The binder covers a surface of a TlpA family protein disulfide reductase from Micrococcales that is made mostly of loops. An exposed tryptophan sits beside a pair of cysteines, with a largely nonpolar stretch on one side and charged residues on the other.

Target sequence: MTTDHPGKVVVVNVWASWCGPCRKEAPDLAAASRDTAKTARFVGLNIRDDREAAQAFTRAFKTPYPSIFDPEGKQLVKFSGQLSTTAIPTTLVIDRAGRSAARITGPVDRDTLAALITDTANGK

The binder is a nanobody, numbered sequentially along its chain rather than by an antibody scheme.

Starting sequence: QVQLQESGGGLVQAGGSLRLSCAGSGRTLSDFDVAWFRQAPGKEREFVSSIDADDGDTVYRDSVKGRFTIARDNAANAVYLQMNSLKPEDTAVYYCAALDLPDFNFYWGQGTQVTVSS

Structure prediction before any mutation:
Amino acid sequence: MTTDHPGKVVVVNVWASWCGPCRKEAPDLAAASRDTAKTARFVGLNIRDDREAAQAFTRAFKTPYPSIFDPEGKQLVKFSGQLSTTAIPTTLVIDRAGRSAARITGPVDRDTLAALITDTANGK
Amino acid sequence: QVQLQESGGGLVQAGGSLRLSCAGSGRTLSDFDVAWFRQAPGKEREFVSSIDADDGDTVYRDSVKGRFTIARDNAANAVYLQMNSLKPEDTAVYYCAALDLPDFNFYWGQGTQVTVSS
Repeated sequence: MTTDHPGKVVVVNVWASWCGPCRKEAPDLAAASRDTAKTARFVGLNIRDDREAAQAFTRAFKTPYPSIFDPEGKQLVKFSGQLSTTAIPTTLVIDRAGRSAARITGPVDRDTLAALITDTANGK
Repeated sequence: QVQLQESGGGLVQAGGSLRLSCAGSGRTLSDFDVAWFRQAPGKEREFVSSIDADDGDTVYRDSVKGRFTIARDNAANAVYLQMNSLKPEDTAVYYCAALDLPDFNFYWGQGTQVTVSS
């Protein structure tokens, strides 16, 4: 289920602290979140991980948005097959109407994600 | 595809040691982030330790820090978990998992039982 943020794009990022590509993209996600704060809200889904390791990750990368600790991936079923328990990292972009607009498997970069969010917010 | 096979489990007295092995076949494990998980009866599977493919950085859950060491052996195409000072609460089936960096999927092994008697 998408988060309840009317009028904003929602970005869901599936990650684990031990996932090397997740660490590589973390600074870009943080920057994109700040770049798009007026039009989008980010939430992480932390899967297949240890709570303390995940907390250390978010401290180290200064992640500016909350994550749901979901080690068994139970919340992923709420996205109707758009997210997988074995595909990390994955970023899902949900438009203002709650529809899935884009899904990216693998690390994202700041400018590409910010542009995608802006396009999605504008109805593209 | 990578196939993972754990070994080295068994019955050990509290305070004892075991070394678990995660052997890869079909692909070279040096190209994978590798992690160990464990699952005790009636509990959710929990993360234990990991080793990064690129820089060799290691992560441990707090309850095993100082007792467990993860290491990679590229010549054997294996990752090991050295478990010292074992406690009854370490009793579980231990699984290795490998994250394939090109396709961003990870794969599970079959598991090996570790039983620590008091």

All structures here are predicted, and each effect on binding is a model's judgment of the interface rather than a measurement.

At the start, the target's W18 is surrounded by binder side chains, while the binder's CDR3 reaches the target's P21 and its loop around T86 and I88. Each step edits the best design so far, called the parent.

The first step, D33N/N105Y, leaves the design far less likely to bind, by the model. In CDR1, D33 touches the target's W18 and hydrogen-bonds to the backbone of its G20, whereas the binder's N105 only grazes the target's T86. The variant cannot be placed reliably. A weaker hydrogen-bond acceptor at 33 or added bulk at 105 could be responsible.

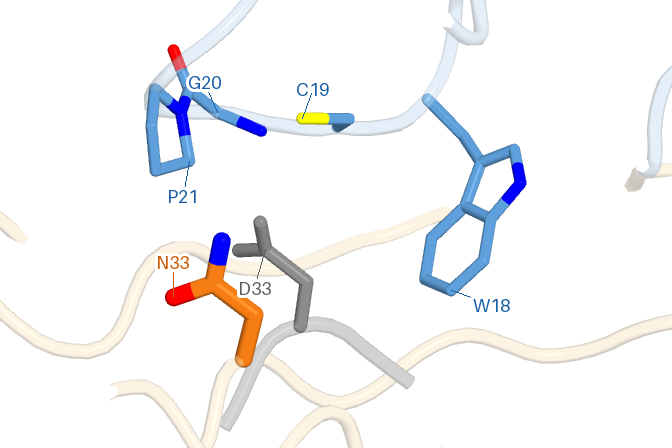
D33N near the target's W18, C19, G20 and P21, with the old side chain gray, the new one orange and target residues blue. The close-ups each come from a single predicted structure, whose polar contacts are dashed; the text goes by what most predictions agree on, which may be fewer bonds.

With L99F/F106N, predicted binding also becomes much less likely. In the parent's CDR3, L99 nestles against the target's W18, C19 and I88, and F106 against its W18, R48 and T86. No dependable arrangement emerges, perhaps because one edit crowds this nonpolar patch while the other withdraws a ring from it.

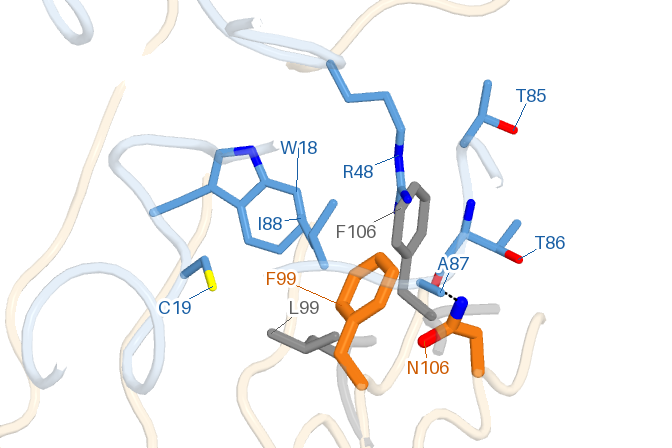
L99F/F106N beside the target's W18, C19, R48, T86 and I88.

D52N/L99F/F104E sharply lowers the modelled chance of binding. The binder's D52, in CDR2, gives up the charge that pairs with the target's R23, and glutamate replaces a ring lying across the target's P21, T105, G106 and P107. A carboxylate probably suits that surface poorly, but L99F is present too, and the complex is too uncertain to inspect.

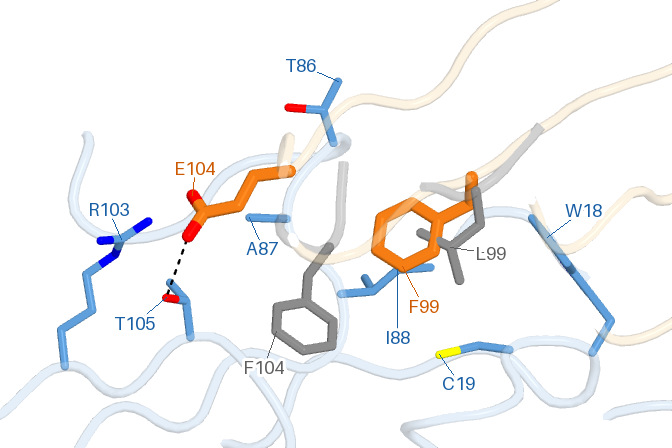
L99F/F104E with the target's W18, C19, I88 and T105.

Next comes D54W/L99I/F106G, which the model finds far less likely to bind. It removes the acid that pairs with the target's K24, moves the branch of the binder's residue 99 toward the backbone, and strips the side chain from its residue 106. Any of these could explain why the binder finds no settled position.

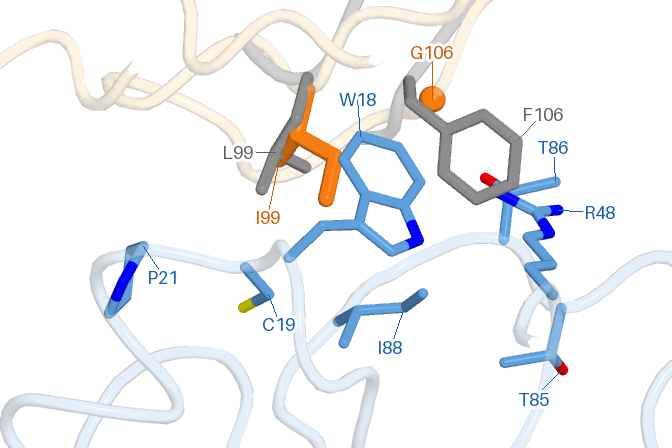
L99I/F106G among the target's W18, C19, R48 and I88.

F104Y/F106Y makes the design more likely to bind, by the model, and becomes the parent. The binder's Y104 keeps the phenylalanine's contacts, including a backbone hydrogen bond with the target's I88. Its Y106 leaves the target's W18 and lies along I47, R48 and T85 through I88, adding hydrogen bonds to R48 and the backbone of T85. These suggest that the hydroxyl at 106 matters most, although the edits arrive together. The binder's framework R61 also gains a salt bridge with the target's E52.

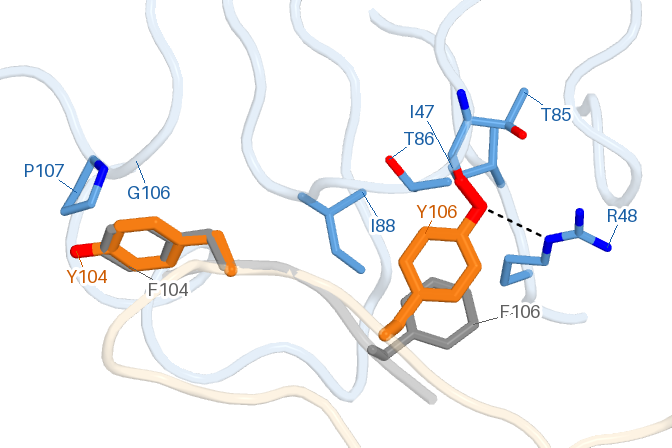
F104Y/F106Y with the target's I47, R48, T85, I88, G106 and P107.

After D31N/L101T/N105E, binding is again predicted to be more likely, and these edits are carried forward. The binder's residue 31 has no lasting contact before or after, and the smaller T101 still meets the target's P21. Its E105 turns a glancing contact with the target's T86 into a hydrogen bond, a plausible source of the gain. Elsewhere, the binder's R45 forms a salt bridge with the target's E72.

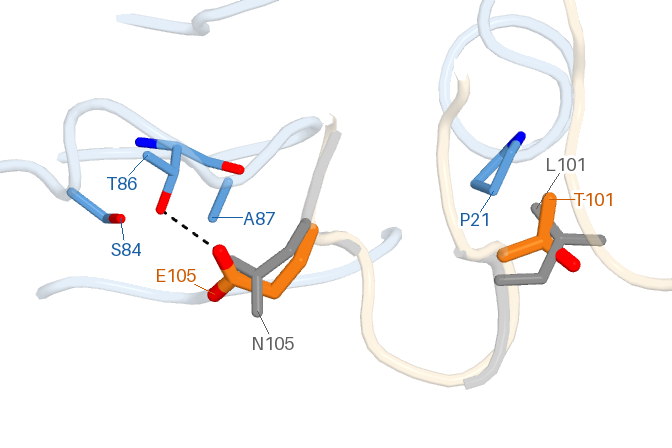
L101T/N105E near the target's P21, T86 and A87.

The model rates L99K/E105P/Y106F far less likely to bind. The binder's K99 keeps the target's W18 and reaches the backbone of T86, but loses C19, P21 and I88. The hydrogen bonds made by the binder's residues 104, 105 and 106 all disappear. A charge in a nonpolar site and a backbone-restricting proline may both unseat CDR3.

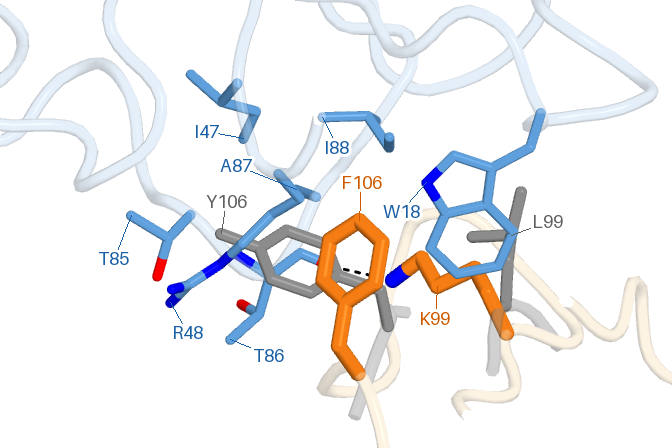
L99K/Y106F beside the target's W18, R48, T85, T86 and I88.

For L99D/Y104W, the computed likelihood of binding falls steeply, and the pose is unresolved. Aspartate would bring a charge against the target's W18 and I88, which is probably costly, and tryptophan may be too large for the surface tyrosine covers.

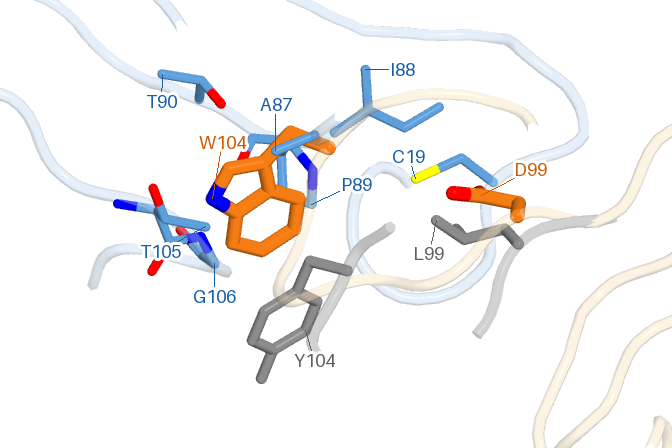
L99D/Y104W laid onto the parent's pose, near the target's C19, I88, T105 and G106.

E105R/Y106F is less likely to bind, according to the model. The binder's R105 merely brushes the target's T86, where glutamate makes a hydrogen bond. Its F106 returns to the target's W18 and has no hydroxyl to offer the backbone of T85. Both lost bonds may contribute.

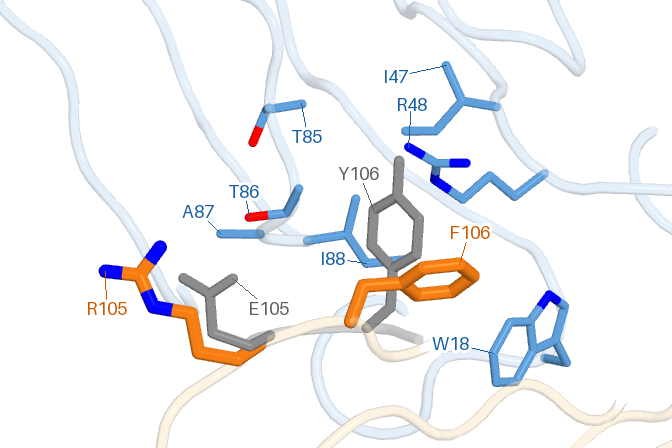
E105R/Y106F with the target's W18, R48, T85 and T86.

The step A98K/Y104H/Y106T also reduces the predicted chance of binding. The binder's H104 holds its backbone bond with the target's I88 but gives up P21 and P107. Its T106 hardly reaches the target, and K98 loses alanine's faint contact with the target's W18. The smaller side chains at 104 and 106 seem to cover too little surface.

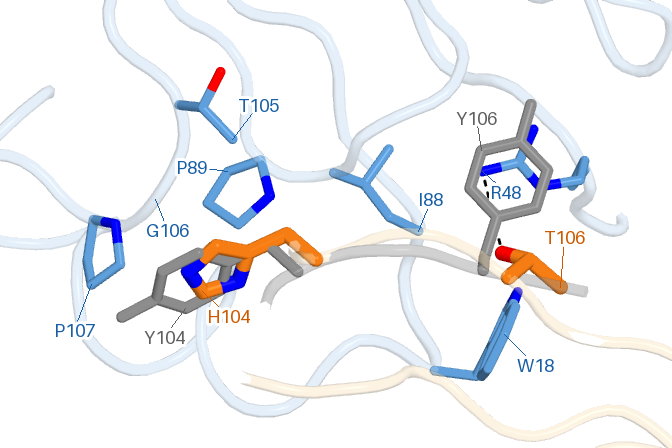
Y104H/Y106T among the target's W18, R48, I88, G106 and P107.

D33A/S50T/T101D is much less likely to bind, by the model, which offers no trustworthy complex. Alanine cannot make the binder's D33 hydrogen bond to the target's G20, and D101 would put a charge beside the target's P21. The binder's S50 only skims the target's W18. Both variants lacking D33 fare badly, though neither changes it alone.

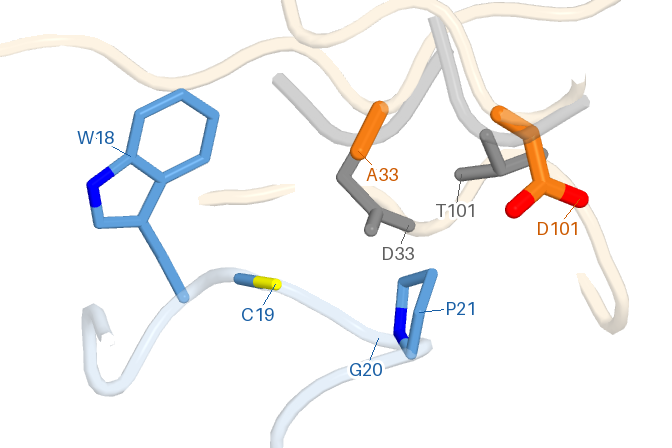
D33A/T101D near the target's W18, G20 and P21.

With T28S/Y106F, the model again judges binding less likely. The binder's residue 28 stays clear of the target, while its F106 loses the target's I47, I88 and the hydrogen bond to T85. This is the clearest hint that the tyrosine's hydroxyl helps position the ring.

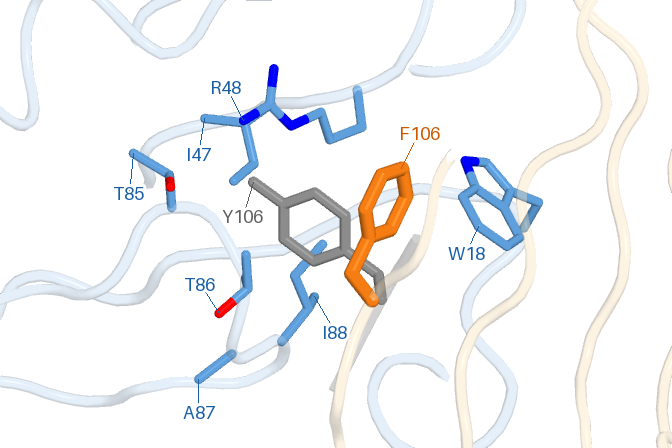
Y106F beside the target's W18, I47, R48, T85 and I88.

D52E/L99V, conservative as it looks, makes predicted binding far less likely. The binder's E52 preserves the salt bridge with the target's R23. Its shorter V99 still touches the target's W18 and I88 but no longer C19 or P21, so the leucine's reach is the likelier loss.

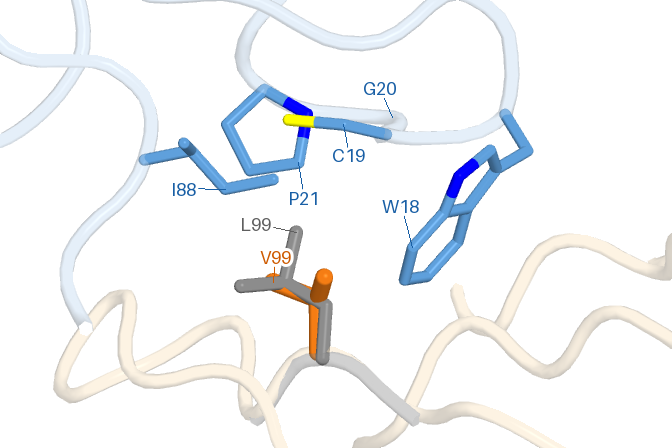
L99V with the target's W18, C19, P21 and I88.

A98S/Y106W brings a large drop in the modelled likelihood of binding. The binder's S98 has no lasting contact. Its W106 lies against the target's W18 and C19 and bonds to the backbone of I88, abandoning I47, R48 and T85. Several framework contacts vanish too, suggesting that the bigger ring shifts the interface.

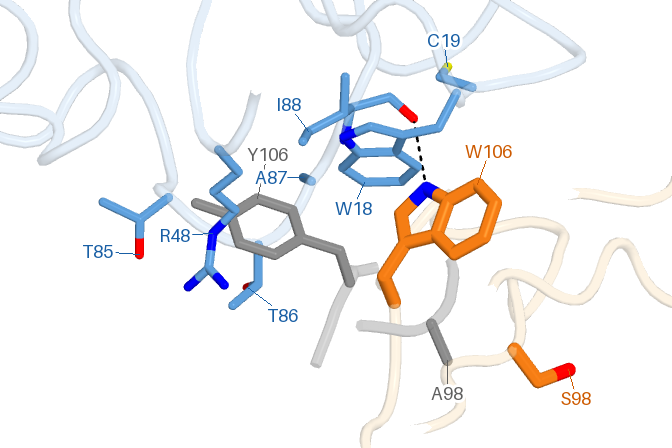
A98S/Y106W near the target's W18, C19, R48, T85 and I88.

T28S/P102T is more likely to bind, by the model, and is kept. Neither binder position has a lasting target contact before or after, so contacts do not explain the gain. Replacing proline might let CDR3 relax.

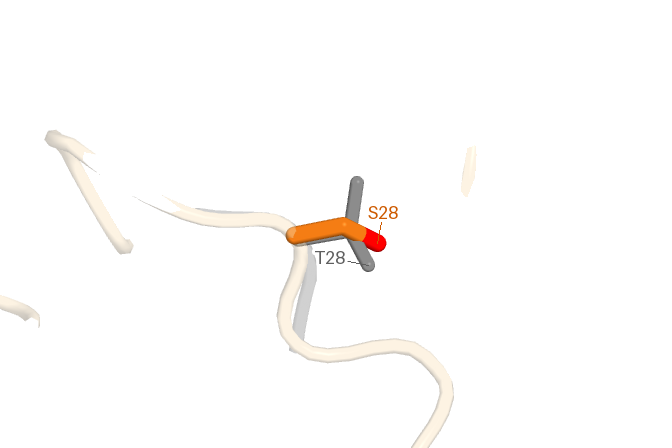
T28S, with no target residue close enough to be drawn.

This last design, T28S/D31N/L101T/P102T/F104Y/N105E/F106Y, is the best overall. The model is confident of its interface and finds it far more likely to bind than the starting nanobody.

Final sequence: QVQLQESGGGLVQAGGSLRLSCAGSGRSLSNFDVAWFRQAPGKEREFVSSIDADDGDTVYRDSVKGRFTIARDNAANAVYLQMNSLKPEDTAVYYCAALDTTDYEYYWGQGTQVTVSS

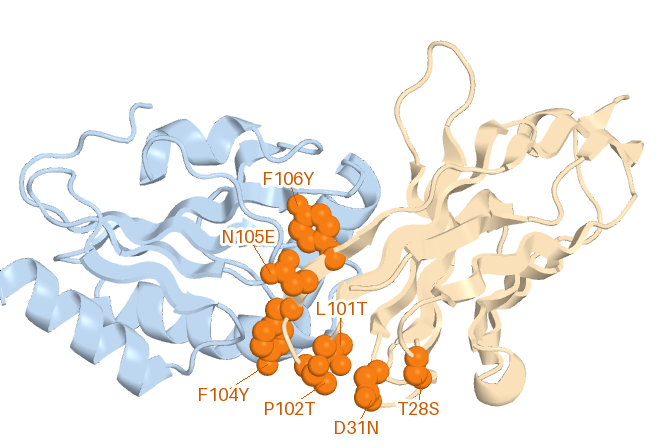
The final complex, with the target pale blue, the binder pale orange and side chains that differ from the start as orange spheres.

For this target, the predictions favor a CDR3 with leucine at 99, spanning the target's W18, C19, P21 and I88. They favor a ring at binder position 104, tyrosine in the best design, over the target's P21 and T105 through P107. Glutamate at binder position 105 and tyrosine at 106 add hydrogen bonds to the target's T86 and T85. Around this core, the binder's D33 meets the backbone of the target's G20, its D54 pairs with the target's K24, and its R61 with the target's D50 and E52.

The predictions argue against replacing the binder's L99 or D33, placing an acid over the target's P21, or using a small side chain or tryptophan at binder position 106. Since every step combines edits, each of these preferences remains an inference.